Researcher: The binder covers a mostly helical, largely nonpolar face of an HrpB1 family type III secretion system apparatus protein from Paraburkholderia.

The target sequence is MPTIQCSATVLDAFLSVFSGGMRIGAQADLDDMLLALRTWQPDSPLADVLEARLHISRTDWREAAQLLRQVSDRYAGLPIVSALHGLCLFMLRDDEWRRLGAQVLESGNQTAIAIVGRFLGVTIEPGAHPSLLAERVTEAVHA

The starting 70-residue minibinder is MTKEEKEKIKKEIEKEFELFKLIYKIAKRLYKKAKKKNNKKPKEFFKIFLKDDKEFIAFMKNIIEEKLKD

Here is the predicted structure of the unmutated complex.
């Protein structure tokens, strides 16, 4: 990513406001934000990922899966994208979600692993060691 | 670090500041929409963007100055 030093604070603010806009259904504002992000980072997958999250929030699983597949075709090694794609395939009853879940586990990315755990119904006690989550998700992916 | 490298970093920071100004503008608009709907949860979510413009501008200037220190 060419602008990782593009402040984490600005990105956090962007994502917080985007998330809030989703909650109140402010589509025009969300479209403005996506356009700005595509202008600011034209070679980044982030705008496509956020659009996929919009489709997911509307239960448009097929549309989200198509977009996330396109992102995966263009950008390799993005565990969060694989986790979201797996969620969509799981909801579409496409068994390929298991392959994506395995990829997420192999990556070690805790956020992506939590996404997979959430759609599989995996629960762990608050404050438990992060490795317990990965262990429980691994069992669920292979069940 | 060369003068050319510092100038490139400065331009990137200026772009970042313009993006943050857009975020702030949209957050204020969303706050108004949430208030109009009498929606306590979304209004509280946006409260971090309800500081007066002076405080927000000072915060952004401080961030920019820290980025330009070296």
């Amino acid at each position: 990513m060419p602008t990782i030093q593009c402040s984490a604070t600005v990105l956090d603010a962007f994502l917080s406001v985007f998330s809030g806009g989703m909650r109140i259904g402010a589509q025009a504002d969300l479209d403005d934000m996506l356009l700005a992000l595509r202008t600011w980072q034209p070679d980044s997958p982030l705008a496509d990922v956020l659009e996929a999250r919009l489709h997911i929030s509307r239960t448009d699983w097929r549309e989200a899966a198509q977009l996330l597949r396109q992102v995966s075709d263009r950008y390799a090694g993005l565990p969060i994208v694989s986790a979201l794609h797996g969620l969509c395939l799981f909801m579409l009853r496409d068994d390929e979600w298991r392959r994506l879940g395995a990829q997420v586990l192999e990556s070690g990315n805790q956020t992506a692993i939590a996404i997979v755990g959430r759609f599989l119904g995996v629960t762990i006690e608050p404050g438990a060691h992060p490795s317990l989550l990965a262990e429980r998700v691994t069992e669920a992916v292979h069940a | 670090m060369t003068k050319e490298e510092k100038e490139k970093i400065k331009k990137e920071i200026e772009k970042e500041f313009e993006l943050f100004k857009l975020i702030y503008k949209i957050a204020k608009r969303l706050y108004k929409k949430a208030k109009k709907k009498n929606n306590k949860k979304p209004k509280e979510f946006f409260k971090i963007f309800l500081k007066d413009d002076k405080e927000f501008i000072a915060f952004m200037k401080n961030i920019i100055e820290e980025k330009l220190k070296d």

How do they meet?

Modeller: All the structures and outcomes here are computed predictions, not measurements. The binder's first helix lies across target Val10, Phe14, Val17, Met33 and Trp40 and forms salt bridges with target Asp29 and Asp32. Its second helix covers target Ala13, Ser16 and Gly20. The best design so far is the parent for each mutant.

Researcher: What do R29E, F45M, F46Y and F59Y do together?

Modeller: The mutant ranks worse, with no reliable placement on the target. Binder Arg29 pairs with target Asp29 and Asp32, so glutamate may repel them. But the phenylalanines by target Ser16, Gly20 and Thr9 change too, leaving the cause open.

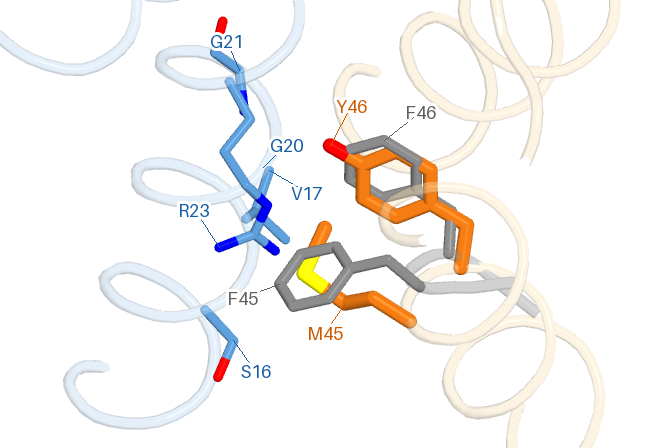
F46Y and F45M near target Ser16, Gly20 and Arg23, with old side chains gray, new ones orange and target residues blue. These views use one predicted model apiece and draw its polar contacts as dashes; the text goes by what most predictions agree on, which may be fewer bonds.

Researcher: What about L19A alone?

Modeller: Predicted binding is reduced. Leu19 in the binder's first helix rests against target Val10, Phe14 and Trp40. With alanine the docking is uncertain, perhaps because this parent relies on that nonpolar contact.

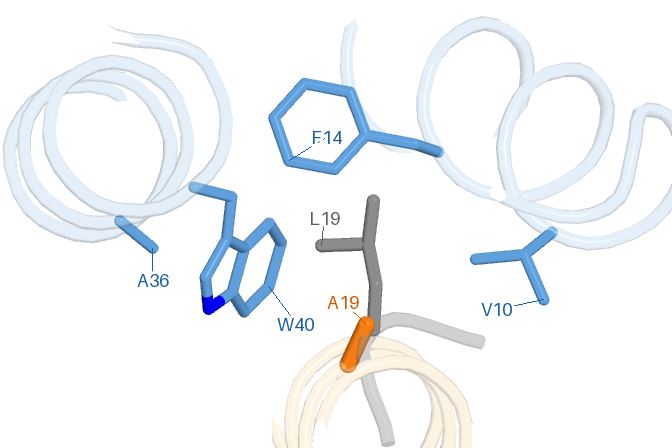
L19A beside target Val10, Phe14 and Trp40.

Researcher: And F20Y, I23Y, L30M and K67R?

Modeller: That is a poorer predicted binder, without a dependable arrangement. Binder Ile23 sits against target Ala13, Phe14 and Val17, where tyrosine could be too bulky. Binder Phe20 and Leu30 also touch the target, so the effects can't be separated.

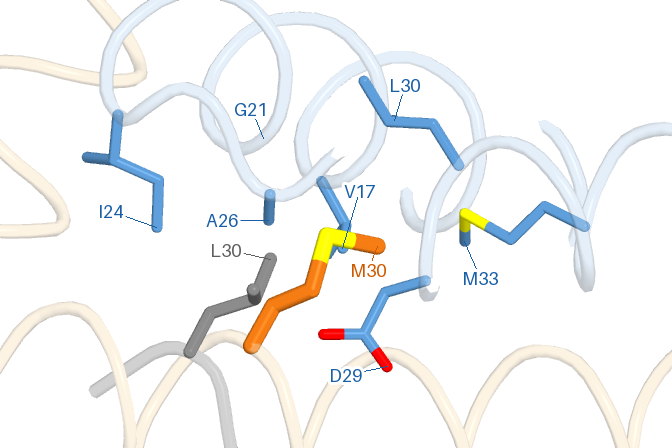
L30M near target Val17, Gly21, Ile24 and Asp29.

Researcher: How does K15D fare?

Modeller: It ranks worse, and its position on the target is uncertain. Binder Lys15 has no stable contact there to lose, so the contacts don't explain this.

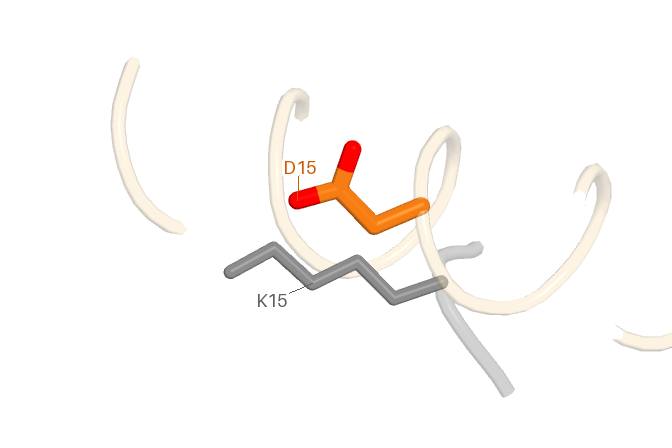
K15D, with no target residue close enough to draw.

Researcher: Suppose I combine I23L, K33F and K67E.

Modeller: Predicted binding falls, and no clear docking emerges. Phenylalanine cannot keep binder Lys33's salt bridge to target Asp29, and leucine reshapes the side chain facing target Phe14 and Val17. Either could matter, while binder Lys67 has no lasting target contact.

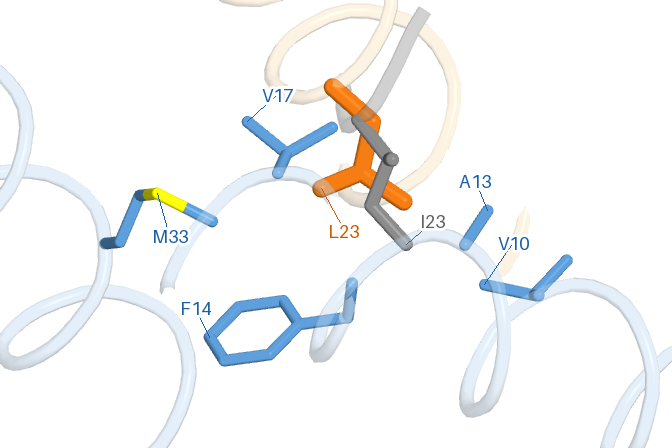
I23L beside target Ala13, Phe14 and Val17.

Researcher: What happens with E16T?

Modeller: The mutant is a poorer predicted binder and can't be placed with confidence. Binder Glu16 lies against target Ser7. Threonine is shorter and less favorable in a helix, which may contribute.

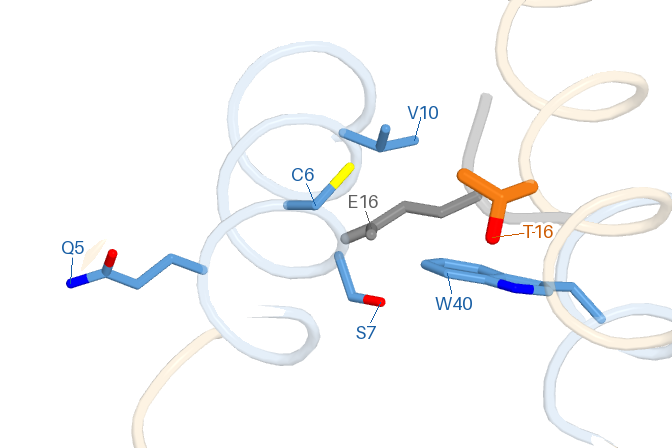
E16T near target Ser7 and Val10.

Researcher: And L19A with L30M and P42S?

Modeller: This ranks better and becomes the parent. The binder shifts. Its Met30 keeps leucine's contacts with target Gly21, Ile24 and Asp29 and adds Val17 and Ala26. Binder Ala19 retains only target Trp40, and Ser42 just grazes target Ile24, which proline sat against. Binder Phe20 gains target Thr9, and binder Leu22 gains Trp40. Flexible methionine may suit the shifted fit, but no swap is isolated. L19A loses on its own, so its effect may depend on its partners.

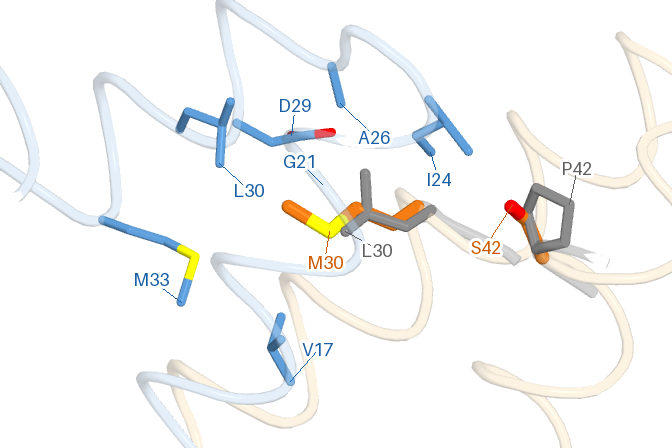
L30M and P42S, with target Val17, Gly21, Ile24 and Ala26.

Researcher: From that parent, what about E16W, I26Y, A34F and F45L?

Modeller: It ranks far worse, with no trustworthy placement. Large rings replace binder Glu16 by target Val10, Ile26 by target Asp29 and Met33, and Ala34 by target Ile24. Crowding is plausible, though I can't assign it to one site.

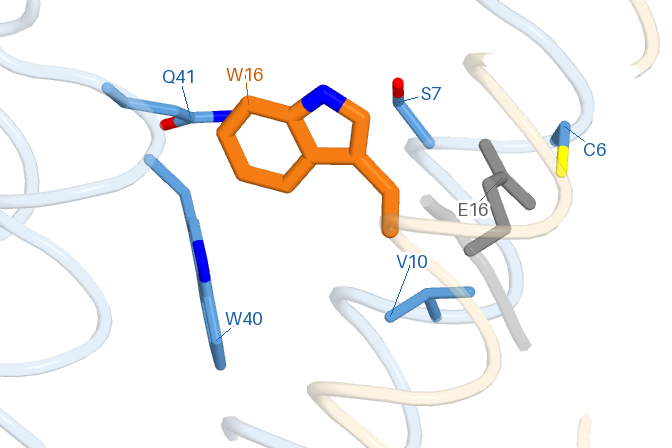
E16W near target Ser7, Val10 and Trp40.

Researcher: What does E18F do?

Modeller: Predicted binding is essentially unchanged, so the parent stays. Binder Glu18 has no consistent target contact, and phenylalanine only brushes target Ile4 and Trp40, probably too lightly to help.

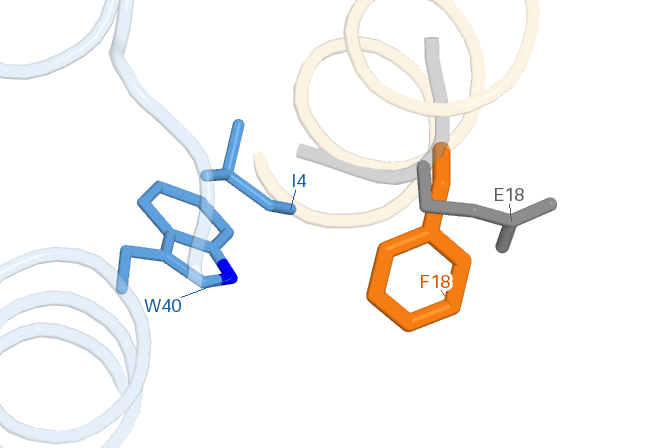
E18F near target Ile4 and Trp40.

Researcher: How about F20Y, I23V, I26S and F46L?

Modeller: Predicted binding is greatly reduced, and the docking becomes unreliable. Binder Ile23, Ile26 and Phe46 cover target Phe14, Met33 and Gly20 respectively, among others, and all shrink. Binder Phe20 gains a hydroxyl near target Val10. Together these swaps probably erode the nonpolar contact surface.

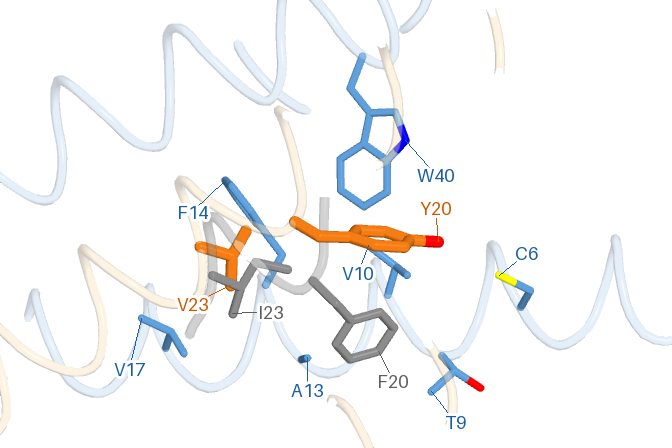
I23V and F20Y near target Thr9, Val10, Ala13 and Phe14.

Researcher: And F56Y?

Modeller: It ranks far better and is carried forward. Phe56, in the binder's second helix, touches target Thr9, whereas tyrosine has no persistent target contact. Binder Ala19 gains target Val10, and binder Ile23 loses target Ala13. A more polar ring might suit this edge of the interface, but the contacts don't explain so large a gain.

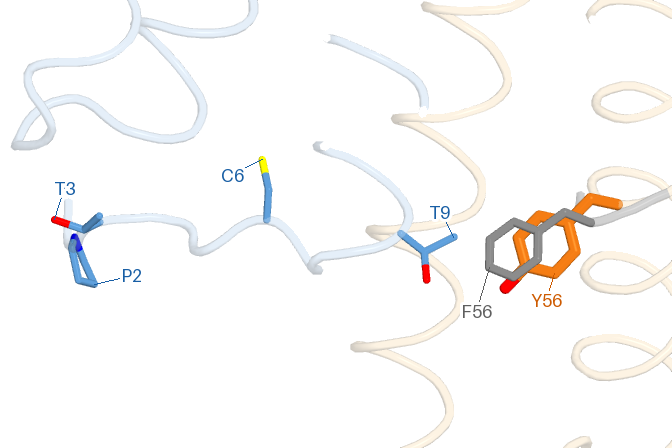
F56Y near target Pro2, Cys6 and Thr9.

Researcher: With Tyr56 in the binder, what does I26V do?

Modeller: It gives a poorer predicted binder. Binder Ile26 reaches target Asp29, Asp32 and Met33, while valine, a carbon shorter, misses Asp32. Binder Leu22 and Ile23 gain target Ala36 and Ala13, but Ala19 loses target Val10. The extra reach of isoleucine seems useful.

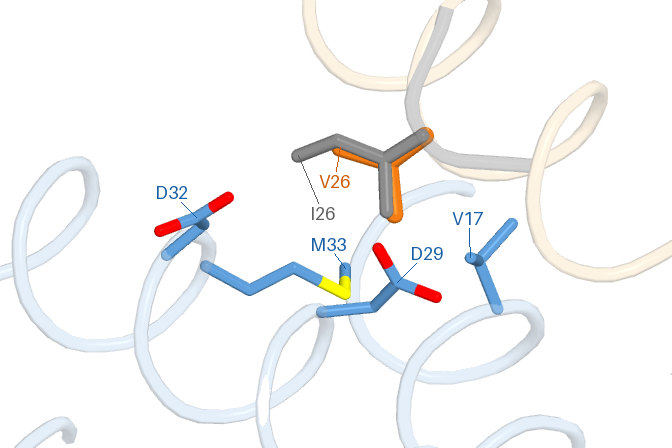
I26V beside target Asp29, Asp32 and Met33.

Researcher: What about A34M?

Modeller: The mutant ranks far worse and has no well-defined place on the target. Binder Ala34 only skims target Ile24, and there may be no room for more. That would also fit the loss in the mutant containing A34F.

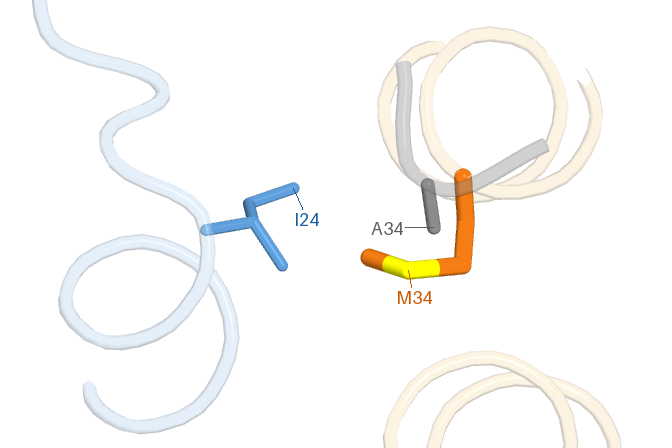
A34M beside target Ile24.

Researcher: Consider F20H, L22V, R29H and N39V.

Modeller: Predicted binding drops sharply, leaving the arrangement unresolved. Binder Phe20 covers target Thr9, Val10 and Ala13, and binder Leu22 meets target Trp40. Histidine is more polar than the former and valine shorter than the latter. His29 in the binder is also unlikely to keep arginine's salt bridges, while its loop residue Asn39 has little contact to lose. The causes can't be untangled.

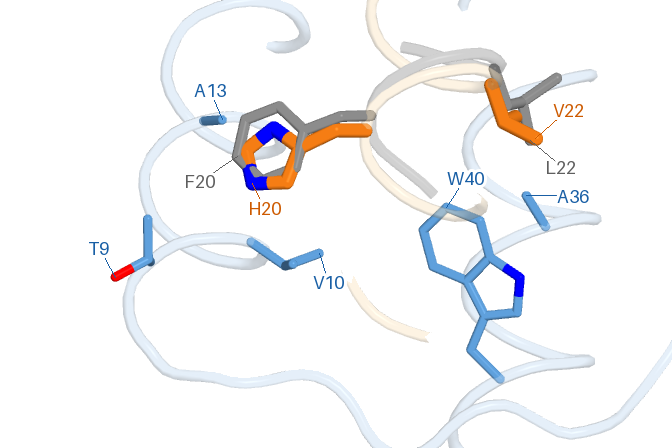
F20H and L22V near target Thr9, Val10, Ala13 and Trp40.

Researcher: And E16Y?

Modeller: It ranks worse. In this parent, binder Glu16 hydrogen-bonds to target Ser7 and touches Val10. Tyrosine lies against target Cys6, Ser7 and Val10 but lacks that bond. Binder Ala19 also loses target Val10, and Phe20 loses target Thr9, though Ile23 regains target Ala13. Glutamate's long, polar side chain seems to suit this spot better than threonine or a ring.

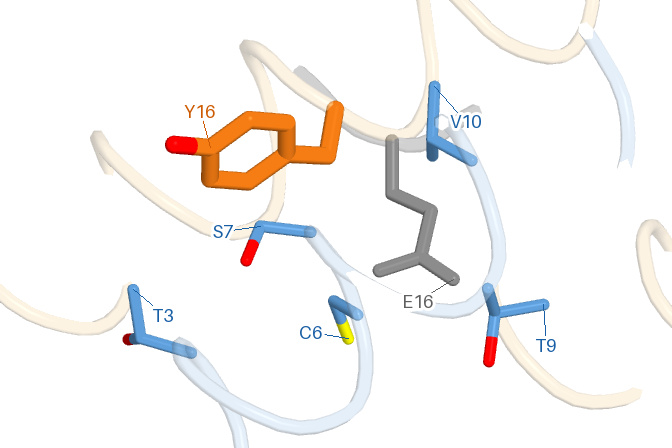
E16Y near target Cys6, Ser7 and Val10.

Researcher: What do K15D, L22A and K36R give?

Modeller: The mutant ranks about level, and the parent stays. Binder Asp15 touches target Ile4, as lysine does in this parent, and binder Ala22 still reaches target Trp40. Neither residue at binder position 36 holds a target contact. Binder Ile23 loses Trp40, but little else changes.

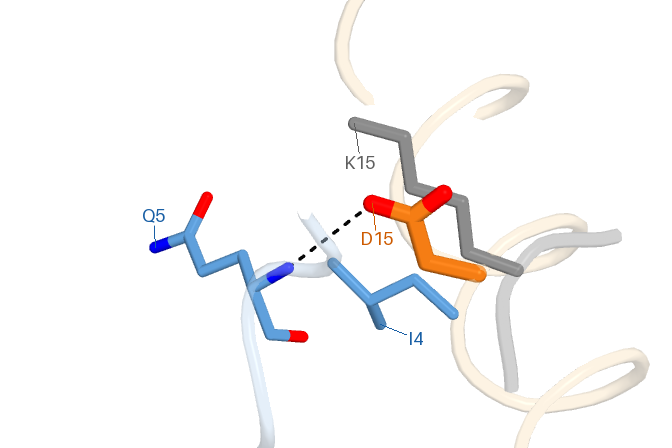
K15D near target Ile4 and Gln5.

Researcher: And K15D with F17L, L22F and F45H?

Modeller: Predicted binding is improved, making this the parent. Binder Leu22 meets only target Trp40, whereas Phe22 spans Met33, Ala36 and Trp40. Asp15 keeps target Ile4, binder position 17 still has no firm contact, and His45 only grazes target Ser16 and Arg23, where phenylalanine rested on Ser16. Binder Ile23 trades target Trp40 for Ala13, and Ile26 loses target Asp29. The wider nonpolar coverage by Phe22 is a plausible cause, though it isn't isolated.

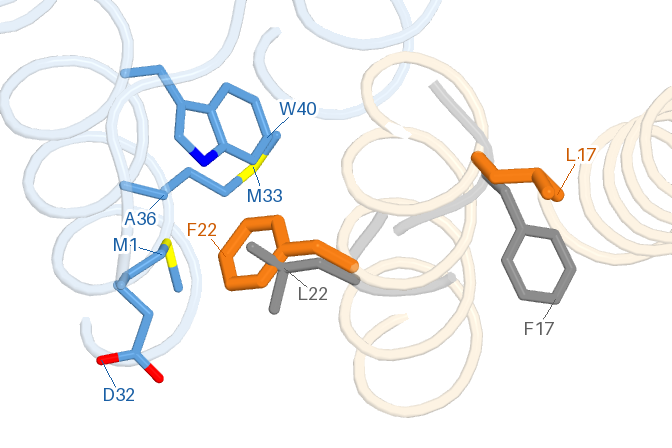
L22F and F17L, with target Met33, Ala36 and Trp40.

Researcher: What about E12D, A19V and F49Y?

Modeller: That is a much poorer predicted binder. Binder Tyr49 keeps phenylalanine's contacts with target Ala13 and Val17 and adds a hydrogen bond to target Ser16. Val19 keeps alanine's target partners, and binder position 12 stays out of steady contact. Binder Glu16 and Phe22 gain contacts, but Phe20 loses target Thr9 and Ala13, and Ile23 loses target Val17. Added bulk may disturb the central fit more than new bonds can repay.

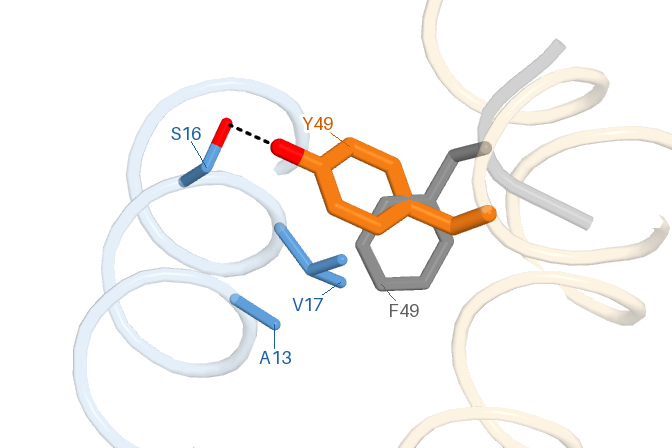
F49Y beside target Ala13, Ser16 and Val17.

Researcher: Which design comes out best overall?

Modeller: The one carrying K15D, F17L, L19A, L22F, L30M, P42S, F45H and F56Y. It ranks far better than the start and has a confidently predicted interface, in which binder Tyr56 does touch target Thr9.

Its sequence is MTKEEKEKIKKEIEDELEAFKFIYKIAKRMYKKAKKKNNKKSKEHFKIFLKDDKEYIAFMKNIIEEKLKD

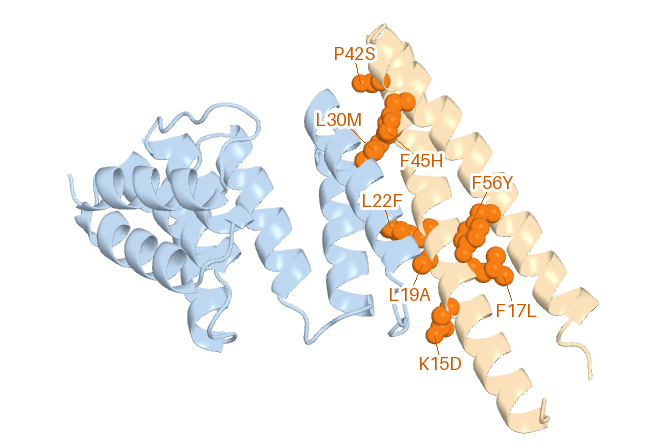
The final complex, with the target pale blue, the binder pale orange and side chains that differ from the start as orange spheres.

Researcher: So what does this target want from a binder?

Modeller: The predictions favor a close-fitting nonpolar center. Binder Phe20, Ile23 and Phe49 cover the target helix from Thr9 to Val17, and Ile26 and Phe22 cover target Met33, with Phe22 extending to Trp40. Binder Met30 and Phe46 meet the stretch around target Gly20 and Ile24, and Ala19 sits by target Val10. Most of these are seen only in combined swaps, so their individual weight is uncertain.

Around that center, the predictions favor polar partners: binder Glu16 for target Ser7, and Arg29 and Lys33 for the acidic patch at target Asp29 and Asp32. Tyrosine at binder position 56 brings a large predicted gain by itself. The predictions argue against enlarging binder Ala34, shortening Ile26, replacing Glu16 with threonine or a ring, and adding peripheral contacts at the expense of central ones.